The target is a polymerase beta nucleotidyltransferase domain-containing protein: MNAAMIIREKKRNNLIDIGKKYSEIISNVLHPMCAIIIGSVARGDFNDSSDIDVILISDKIPINYKERMKLLYDYVFDAIEPKGYNTEEFKKLYFKNNPISIEAIEKGIVIYDDGIWDKLKKDILSGYVGEIQ

The starting binder is a nanobody, numbered sequentially along its chain: EVQLLESGGGEVQPGGSLRLSCAASGFTISKVRMSWYRQAPGKQREWVSVINDFDYTGYAESVKGRFTISRDNAKNTLYLQMSSLRAEDTAVYYCTSRLRNSEDDPDARKYWGQGTLVTVKP

A model of the two together, with the target as the first chain:
Amino acid sequence: MNAAMIIREKKRNNLIDIGKKYSEIISNVLHPMCAIIIGSVARGDFNDSSDIDVILISDKIPINYKERMKLLYDYVFDAIEPKGYNTEEFKKLYFKNNPISIEAIEKGIVIYDDGIWDKLKKDILSGYVGEIQ
Amino acid sequence: EVQLLESGGGEVQPGGSLRLSCAASGFTISKVRMSWYRQAPGKQREWVSVINDFDYTGYAESVKGRFTISRDNAKNTLYLQMSSLRAEDTAVYYCTSRLRNSEDDPDARKYWGQGTLVTVKP
Repeated sequence: MNAAMIIREKKRNNLIDIGKKYSEIISNVLHPMCAIIIGSVARGDFNDSSDIDVILISDKIPINYKERMKLLYDYVFDAIEPKGYNTEEFKKLYFKNNPISIEAIEKGIVIYDDGIWDKLKKDILSGYVGEIQ
Repeated sequence: EVQLLESGGGEVQPGGSLRLSCAASGFTISKVRMSWYRQAPGKQREWVSVINDFDYTGYAESVKGRFTISRDNAKNTLYLQMSSLRAEDTAVYYCTSRLRNSEDDPDARKYWGQGTLVTVKP
């Protein structure tokens, strides 16, 4: 591995660690929760200007969208860009073929999980397989 | 065409204040996540502040309580009000916008202004 690739891997790991720190902090209010990095950090095509896109899934997330955004942004630091869903909302995104949910499942980096992510994926993929038939 | 034009930089004494402006064209800032970044000589560019389409804000720890991000939707202009300025705040300040096709789009385009220099002198 050449020096440029080593430096780039260190930069990616730093961005992931920032996302982990955000997730650990906000989990104190949103437990049980899972958090998934998507976007350029997950794909590996990030640059120095890239945001750290963090998907948060928790049934403790406020239903009211303005309250949700306030809560998520109260903990924002660095280039964190949070998006929050409850489990029902995330399932709906997937059944609508929404790119966020598809990227989270296919290429997402799971950075925090209170044990809900595998069950959520199974529920989604079982229903999706049934619809394809 | 998306364009961002910063202004308001200059020299200021420690403890002083400045207001930076970022005039946006090619999009409506009220529906867009906007950020300020800065880059000191010889250092990496660092995030300073963010505002979203609901006016929720975030700040780097080093500027919390001293800087305020805001916007004037009628003028399509983003602001950074800086107070209690310190020597370490000396940097070129950049305005950025992040445009998505929708809230559900995992991809965004990030646009940058040319920067405006802030110098805090002893």

All structures here are computer models, and every effect on binding is predicted from them rather than measured.

Q: Up, down or flat: binding after the binder mutations p.Arg33Asp and p.Thr57Glu?

A: Down, by prediction, so the starting design remains the template. In CDR1, Arg33 forms a salt bridge with target Glu81 and hydrogen-bonds to the backbone of target Ile80, while Thr57 in CDR2 only grazes target Tyr73. The variant cannot be placed reliably. Charge repulsion from Glu81 is plausible, but the mutations are not tested separately.

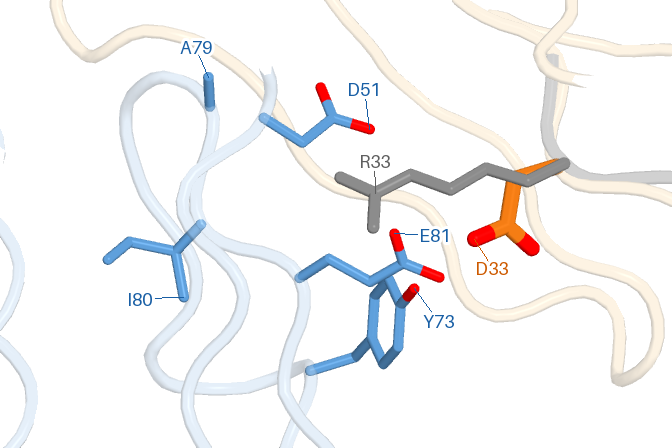
Binder p.Arg33Asp overlaid on the template's pose near target Ile80 and Glu81, with the old side chain gray, the new one orange and target residues blue. The close-ups each come from a single predicted structure, whose polar contacts are dashed; some don't hold up in repeat predictions, and the text doesn't count them.

Q: Would p.Phe54Trp with p.Arg98Asn make the binder better?

A: Probably not; predicted binding looks unchanged, and the template stays. In CDR2, Trp54 keeps target Tyr65 and Lys66 and adds Met69. In CDR3, Asn98 trades salt bridges with target Asp51, Asp53 and Glu81 for hydrogen bonds to Asp51 and Glu81. Both mutations may be tolerated, or their effects may cancel.

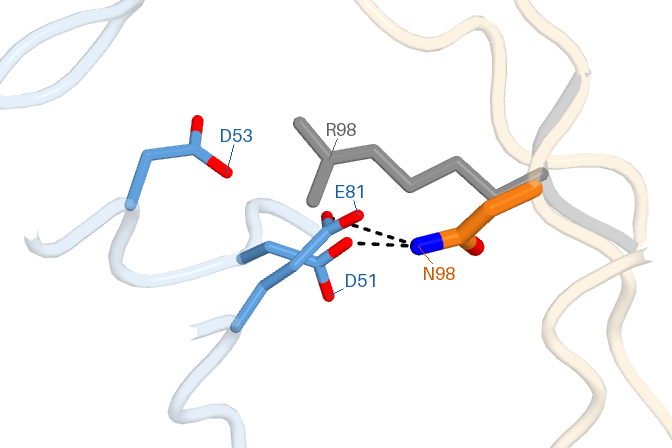
Binder p.Arg98Asn beside target Asp51, Asp53 and Glu81.

Q: Do p.Gly58Arg and p.Pro106Val reduce binding to the target?

A: No, they greatly increase predicted binding, and both enter the template. Gly58 in CDR2 has no lasting contact, whereas arginine lies against target Tyr73 and Asp74 and hydrogen-bonds to their backbone and that of Val76. In CDR3, Val106 retains proline's contacts with target Pro99 and Ile100 and adds Ile38 and Glu103. Either mutation could account for the gain.

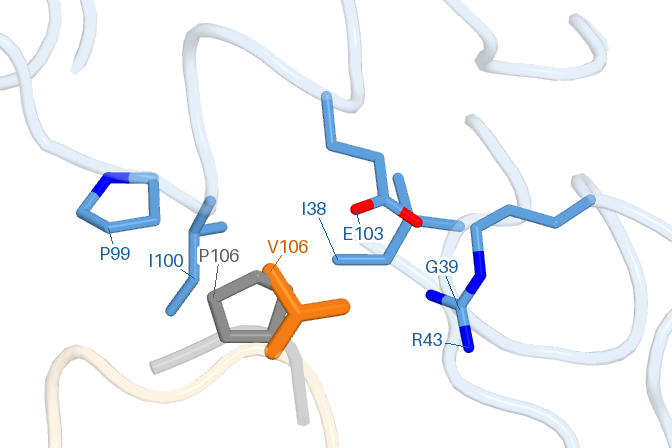
Binder p.Pro106Val among target Ile38, Pro99, Ile100 and Glu103.

Q: Do p.Arg33Asn and p.Arg58Asp leave affinity intact?

A: No, predicted affinity drops sharply, and neither is kept. In the template, both arginines hydrogen-bond to the target backbone, and Arg33 pairs with target Glu81. Without them, no convincing binding arrangement emerges. Asparagine is probably too short to substitute, and aspartate cannot donate arginine's hydrogen bonds.

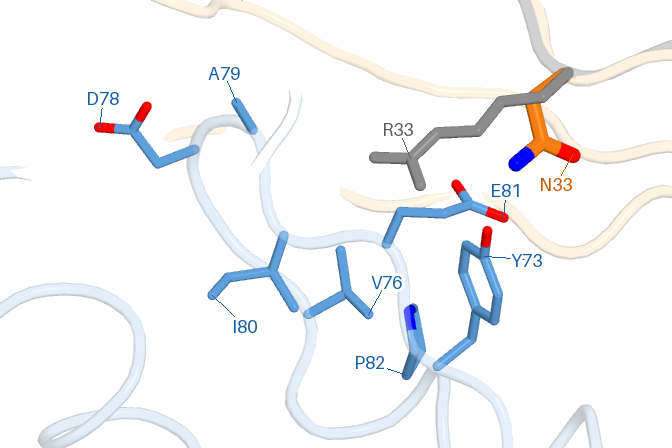
Binder p.Arg33Asn overlaid on the template's pose near target Tyr73, Ile80 and Glu81.

Q: True or false: compared with the template, p.Arg33Ala changes binding very little.

A: False; predicted binding deteriorates, so Arg33 stays. Alanine merely brushes target Tyr73, giving up hydrogen bonds to that residue and the Ile80 backbone, along with the Glu81 salt bridge. Binder Arg100 picks up Glu81, apparently without making good the loss. This trial isolates the contribution of Arg33.

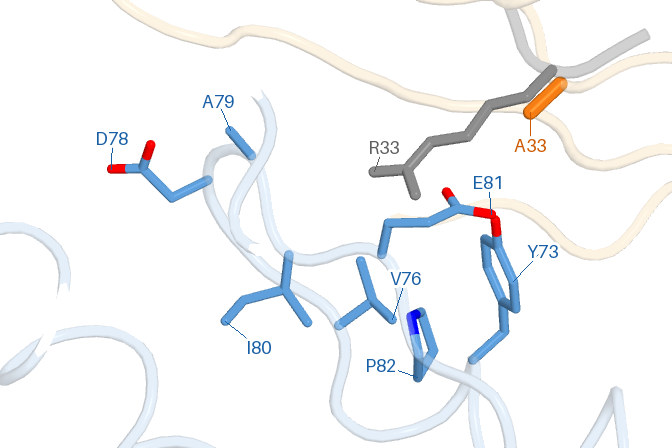
Binder p.Arg33Ala facing target Tyr73, Ile80 and Glu81.

Q: Up, down or flat: binding after p.Tyr56Phe?

A: Up, in the prediction, and Phe56 joins the template. This CDR2 ring loses its hydrogen bond to the backbone of target Lys66, but now rests against that residue as well as Met69 and Lys70. A plain ring may better suit the nonpolar surface formed by methionine and the lysines' carbon chains.

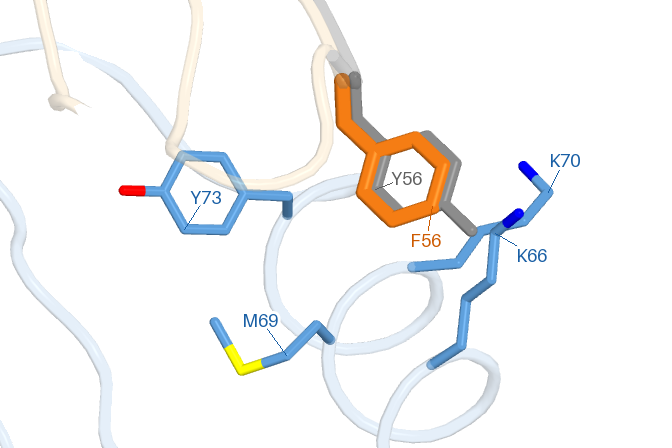
Binder p.Tyr56Phe against target Lys66, Met69 and Lys70.

Q: Does p.Lys110Arg reduce binding to the target?

A: Yes, it reduces predicted binding, and lysine stays. Either side chain at this CDR3 position bonds to the backbone of target Ser49 and pairs with Asp51, so the local contacts do not explain the drop. Elsewhere, target Glu81 switches its salt bridge from binder Arg33 to Arg100, which may be a poor exchange.

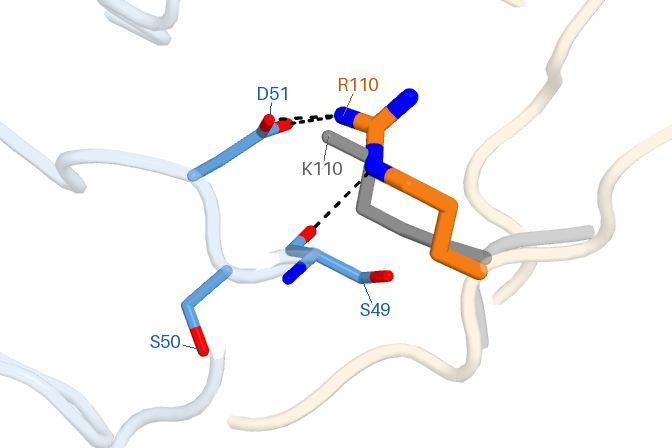
Binder p.Lys110Arg near target Ser49, Ser50 and Asp51.

Q: Do p.Asn52Ile and p.Phe54Tyr leave affinity where it is?

A: No, predicted affinity actually increases, and both CDR2 mutations are carried forward. Ile52 contacts target Tyr73 as asparagine does, but offers the ring a more hydrophobic partner. Tyr54 keeps target Tyr65 and Lys66 while losing Met69, and binder Arg100 gains a salt bridge to target Glu81. This trial alone cannot divide the credit.

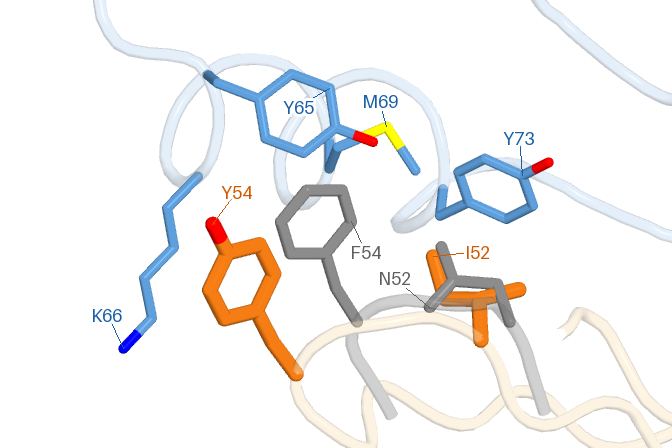
Binder p.Phe54Tyr and p.Asn52Ile with target Tyr65, Lys66, Met69 and Tyr73.

Q: True or false: p.Ile52Asn changes the template's binding very little.

A: False; modelled binding deteriorates, and Ile52 is retained. Asparagine still touches target Tyr73, but binder Arg45 loses its hydrogen bond to target Ser49, and binder Arg100 its bridge to target Glu81. Reversing this mutation alone points to a real contribution from isoleucine, plausibly through nonpolar packing.

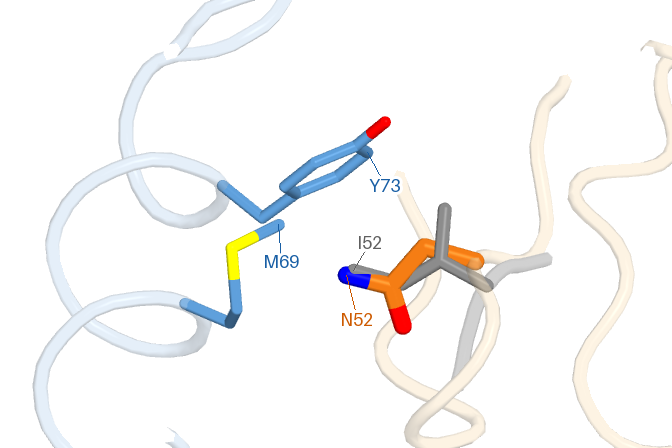
Binder p.Ile52Asn beside target Met69 and Tyr73.

Q: Up, down or flat: binding after p.Tyr54Phe?

A: Flat, as computed, so the template keeps Tyr54. Phenylalanine covers the same target Tyr65 and Lys66 and also reaches Met69. The hydroxyl seems dispensable, which suggests that Ile52 supplies the gain from the earlier pair.

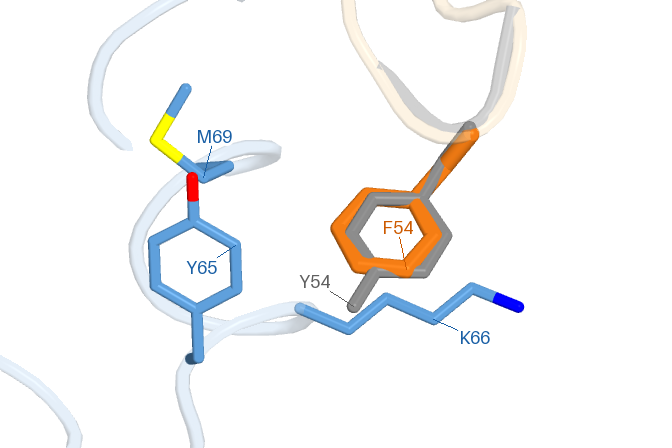
Binder p.Tyr54Phe beside target Tyr65, Lys66 and Met69.

Q: Would p.Arg98Thr make the binder better?

A: Probably not; expected binding is about the same, and Arg98 stays. Threonine gives up salt bridges to target Asp51, Asp53 and Glu81 and only skims this acidic patch. Binder Arg33 gains a bridge to Asp51, perhaps compensating. A well-connected residue can evidently still be replaceable.

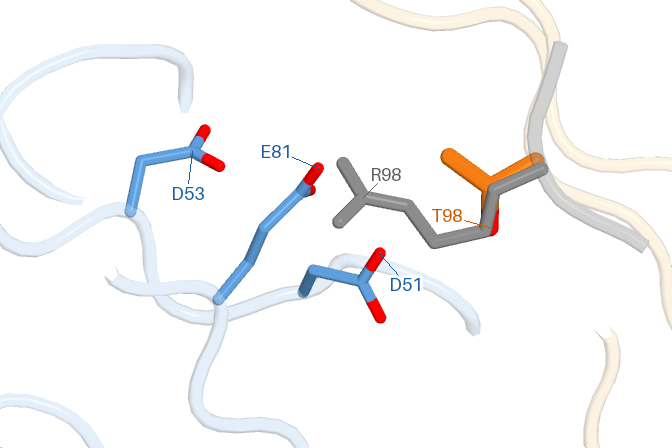
Binder p.Arg98Thr near target Asp51, Asp53 and Glu81.

Q: Do p.Ile52Tyr and p.Asp104Asn reduce binding to the target?

A: Yes, predicted binding falls steeply, and both are discarded. Tyr52 keeps target Tyr73 and adds Val76, while Asn104 in CDR3 preserves the hydrogen bond to target Asn98. Framework Arg45 of the binder loses target Ser49. These contacts hardly explain so large a fall; tyrosine's bulk or the lost charge could be responsible.

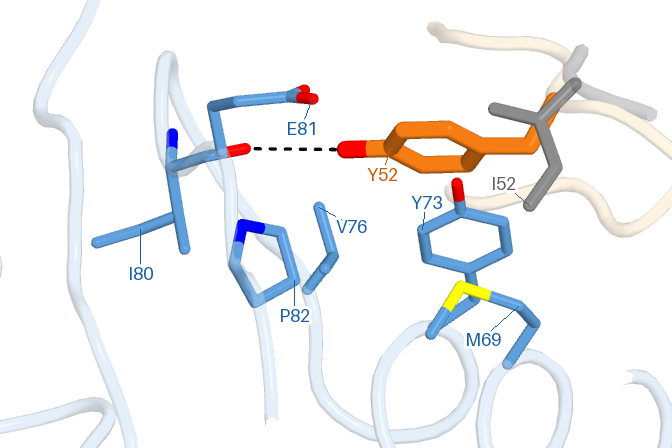
Binder p.Ile52Tyr among target Met69, Tyr73 and Val76.

Q: Do p.Asp53Ser and p.Val106Thr leave the binder's affinity intact?

A: No, computed affinity drops, and the template stands. Binder Asp53 in CDR2 has only a glancing contact with target Tyr65, which serine lacks. Thr106 keeps target Ile100 and hydrogen-bonds to Glu103 but loses Ile38 and Pro99. A hydroxyl in this largely nonpolar patch is the likelier cause, though it is not isolated.

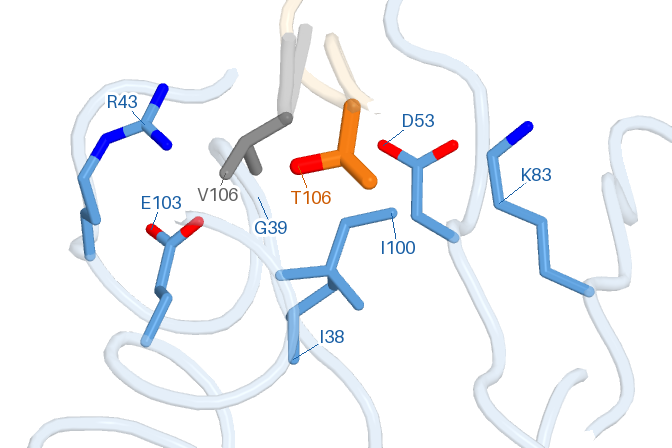
Binder p.Val106Thr among target Ile38, Ile100 and Glu103.

Q: True or false: p.Phe56Tyr makes very little difference to binding.

A: False; predicted binding weakens, so Phe56 remains. Both rings sit against target Lys66, Met69 and Lys70, and this time the hydroxyl makes no hydrogen bond to the target. Shielding it from water may carry a cost, consistent with the earlier preference for phenylalanine.

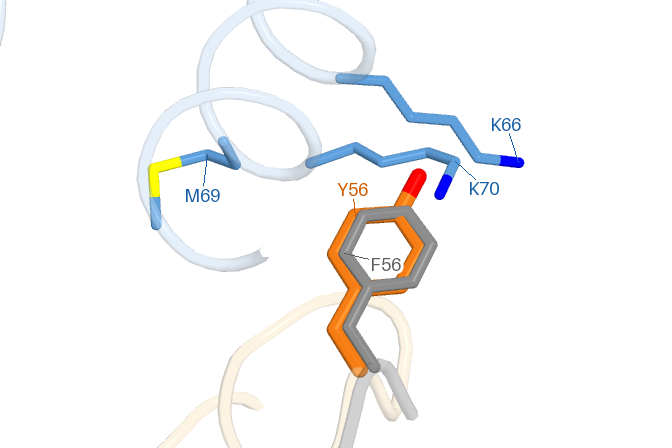
Binder p.Phe56Tyr against target Lys66, Met69 and Lys70.

Q: Up, down or flat: binding after p.Arg33Trp and p.Asp53Ser?

A: Far down, by prediction, and neither is adopted. The variant has no dependable placement on the target. Binder Asp53 has little contact to lose, so suspicion falls on the bulky, neutral tryptophan, which cannot reproduce arginine's salt bridge to target Glu81.

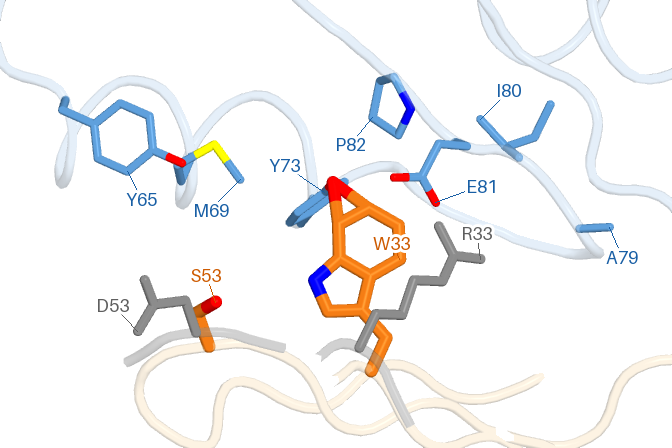
Binder p.Arg33Trp and p.Asp53Ser with target Tyr65, Tyr73, Ile80 and Glu81.

Q: Would p.Ala108Gly make the binder better?

A: Probably, yes; predicted binding improves, and Gly108 enters the template. Neither residue at this CDR3 position holds a contact with the target. Binder Ile52 gains target Met69, while binder Val106 loses target Ile38. The contacts leave the gain unexplained, although glycine may let the loop settle more comfortably.

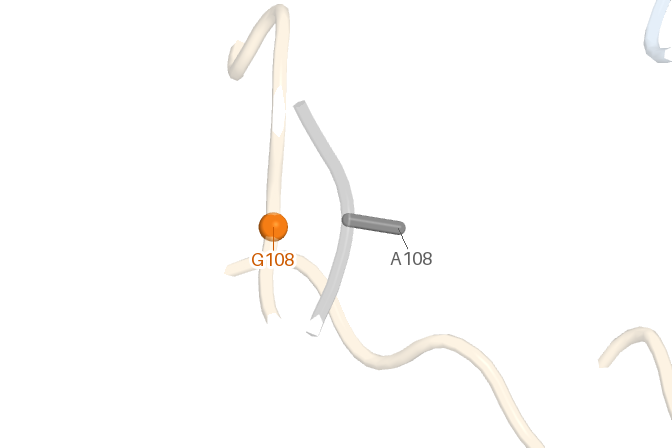
Binder p.Ala108Gly, with no target residue near enough to be drawn.

Q: Do p.Arg33Phe and p.Tyr54Trp reduce binding to the target?

A: Yes, they greatly reduce modelled binding, and the template is unchanged. Phe33 leans on target Met69 and Tyr73 but forfeits arginine's hydrogen bonds and salt bridge. Trp54 spreads onto target Met69 and Lys70, while binder Phe56 loses target Lys66 and Met69. Since Trp54 appears in an earlier neutral pair, losing Arg33 is the likelier cause.

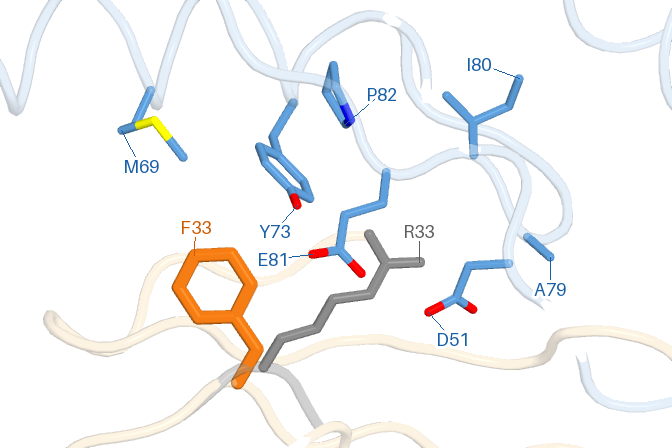
Binder p.Arg33Phe near target Met69, Tyr73, Ile80 and Glu81.

Q: Do p.Ile52Val and p.Arg58Phe leave affinity intact?

A: No, predicted affinity drops, and neither is kept. The smaller Val52 still reaches target Met69 and Tyr73. Phe58 stays against target Tyr73 and Asp74 but loses Tyr75 and the backbone hydrogen bonds to Tyr73, Asp74 and Val76. Those bonds probably matter, although valine may share the blame.

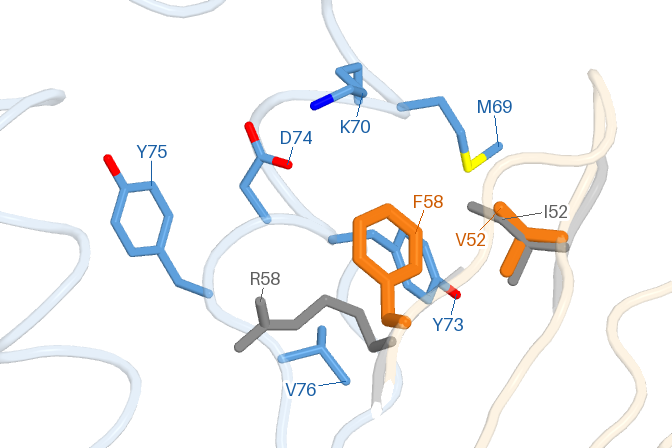
Binder p.Arg58Phe and p.Ile52Val with target Met69, Tyr73, Asp74 and Val76.

The best design overall carries p.Asn52Ile, p.Phe54Tyr, p.Tyr56Phe, p.Gly58Arg, p.Pro106Val and p.Ala108Gly. Its interface is modelled with confidence, and it is predicted to bind far better than the start: EVQLLESGGGEVQPGGSLRLSCAASGFTISKVRMSWYRQAPGKQREWVSVIIDYDFTRYAESVKGRFTISRDNAKNTLYLQMSSLRAEDTAVYYCTSRLRNSEDDVDGRKYWGQGTLVTVKP

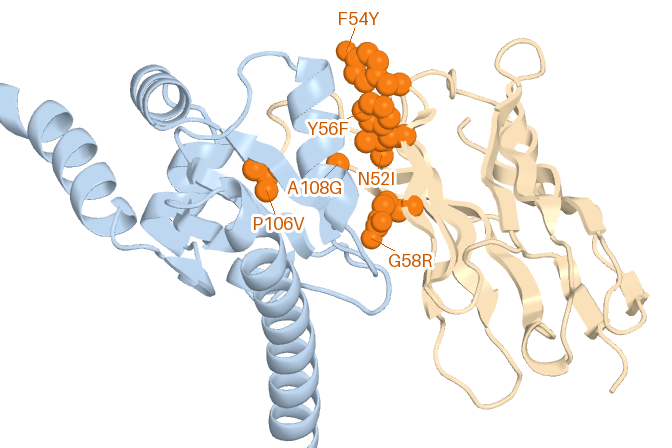
The whole final complex, with the target pale blue, the binder pale orange and side chains that differ from the start as orange spheres.

Against this target, the predictions favor arginine at binder positions 33 and 58. Arg33 ties together target Tyr73, Ile80 and Glu81, and every variant replacing it fares worse. Arg58 reaches the target backbone at Tyr73, Asp74 and Val76, though its support comes only from paired mutations.

Along the target helix from Tyr65 to Tyr73, the predictions favor nonpolar binder side chains: isoleucine at 52 and phenylalanine at 56, with tyrosine and phenylalanine serving equally at 54. In CDR3, they favor glycine over alanine at 108, lysine over arginine at 110 and, on paired evidence, valine at 106 against target Pro99 and Ile100. Binder position 98 tolerates a smaller, neutral residue.

The predictions argue against removing either key arginine or restoring the polar Asn52 or Tyr56 to the binder. Tyr52 and Thr106 also deserve caution, although each is tested only alongside another mutation.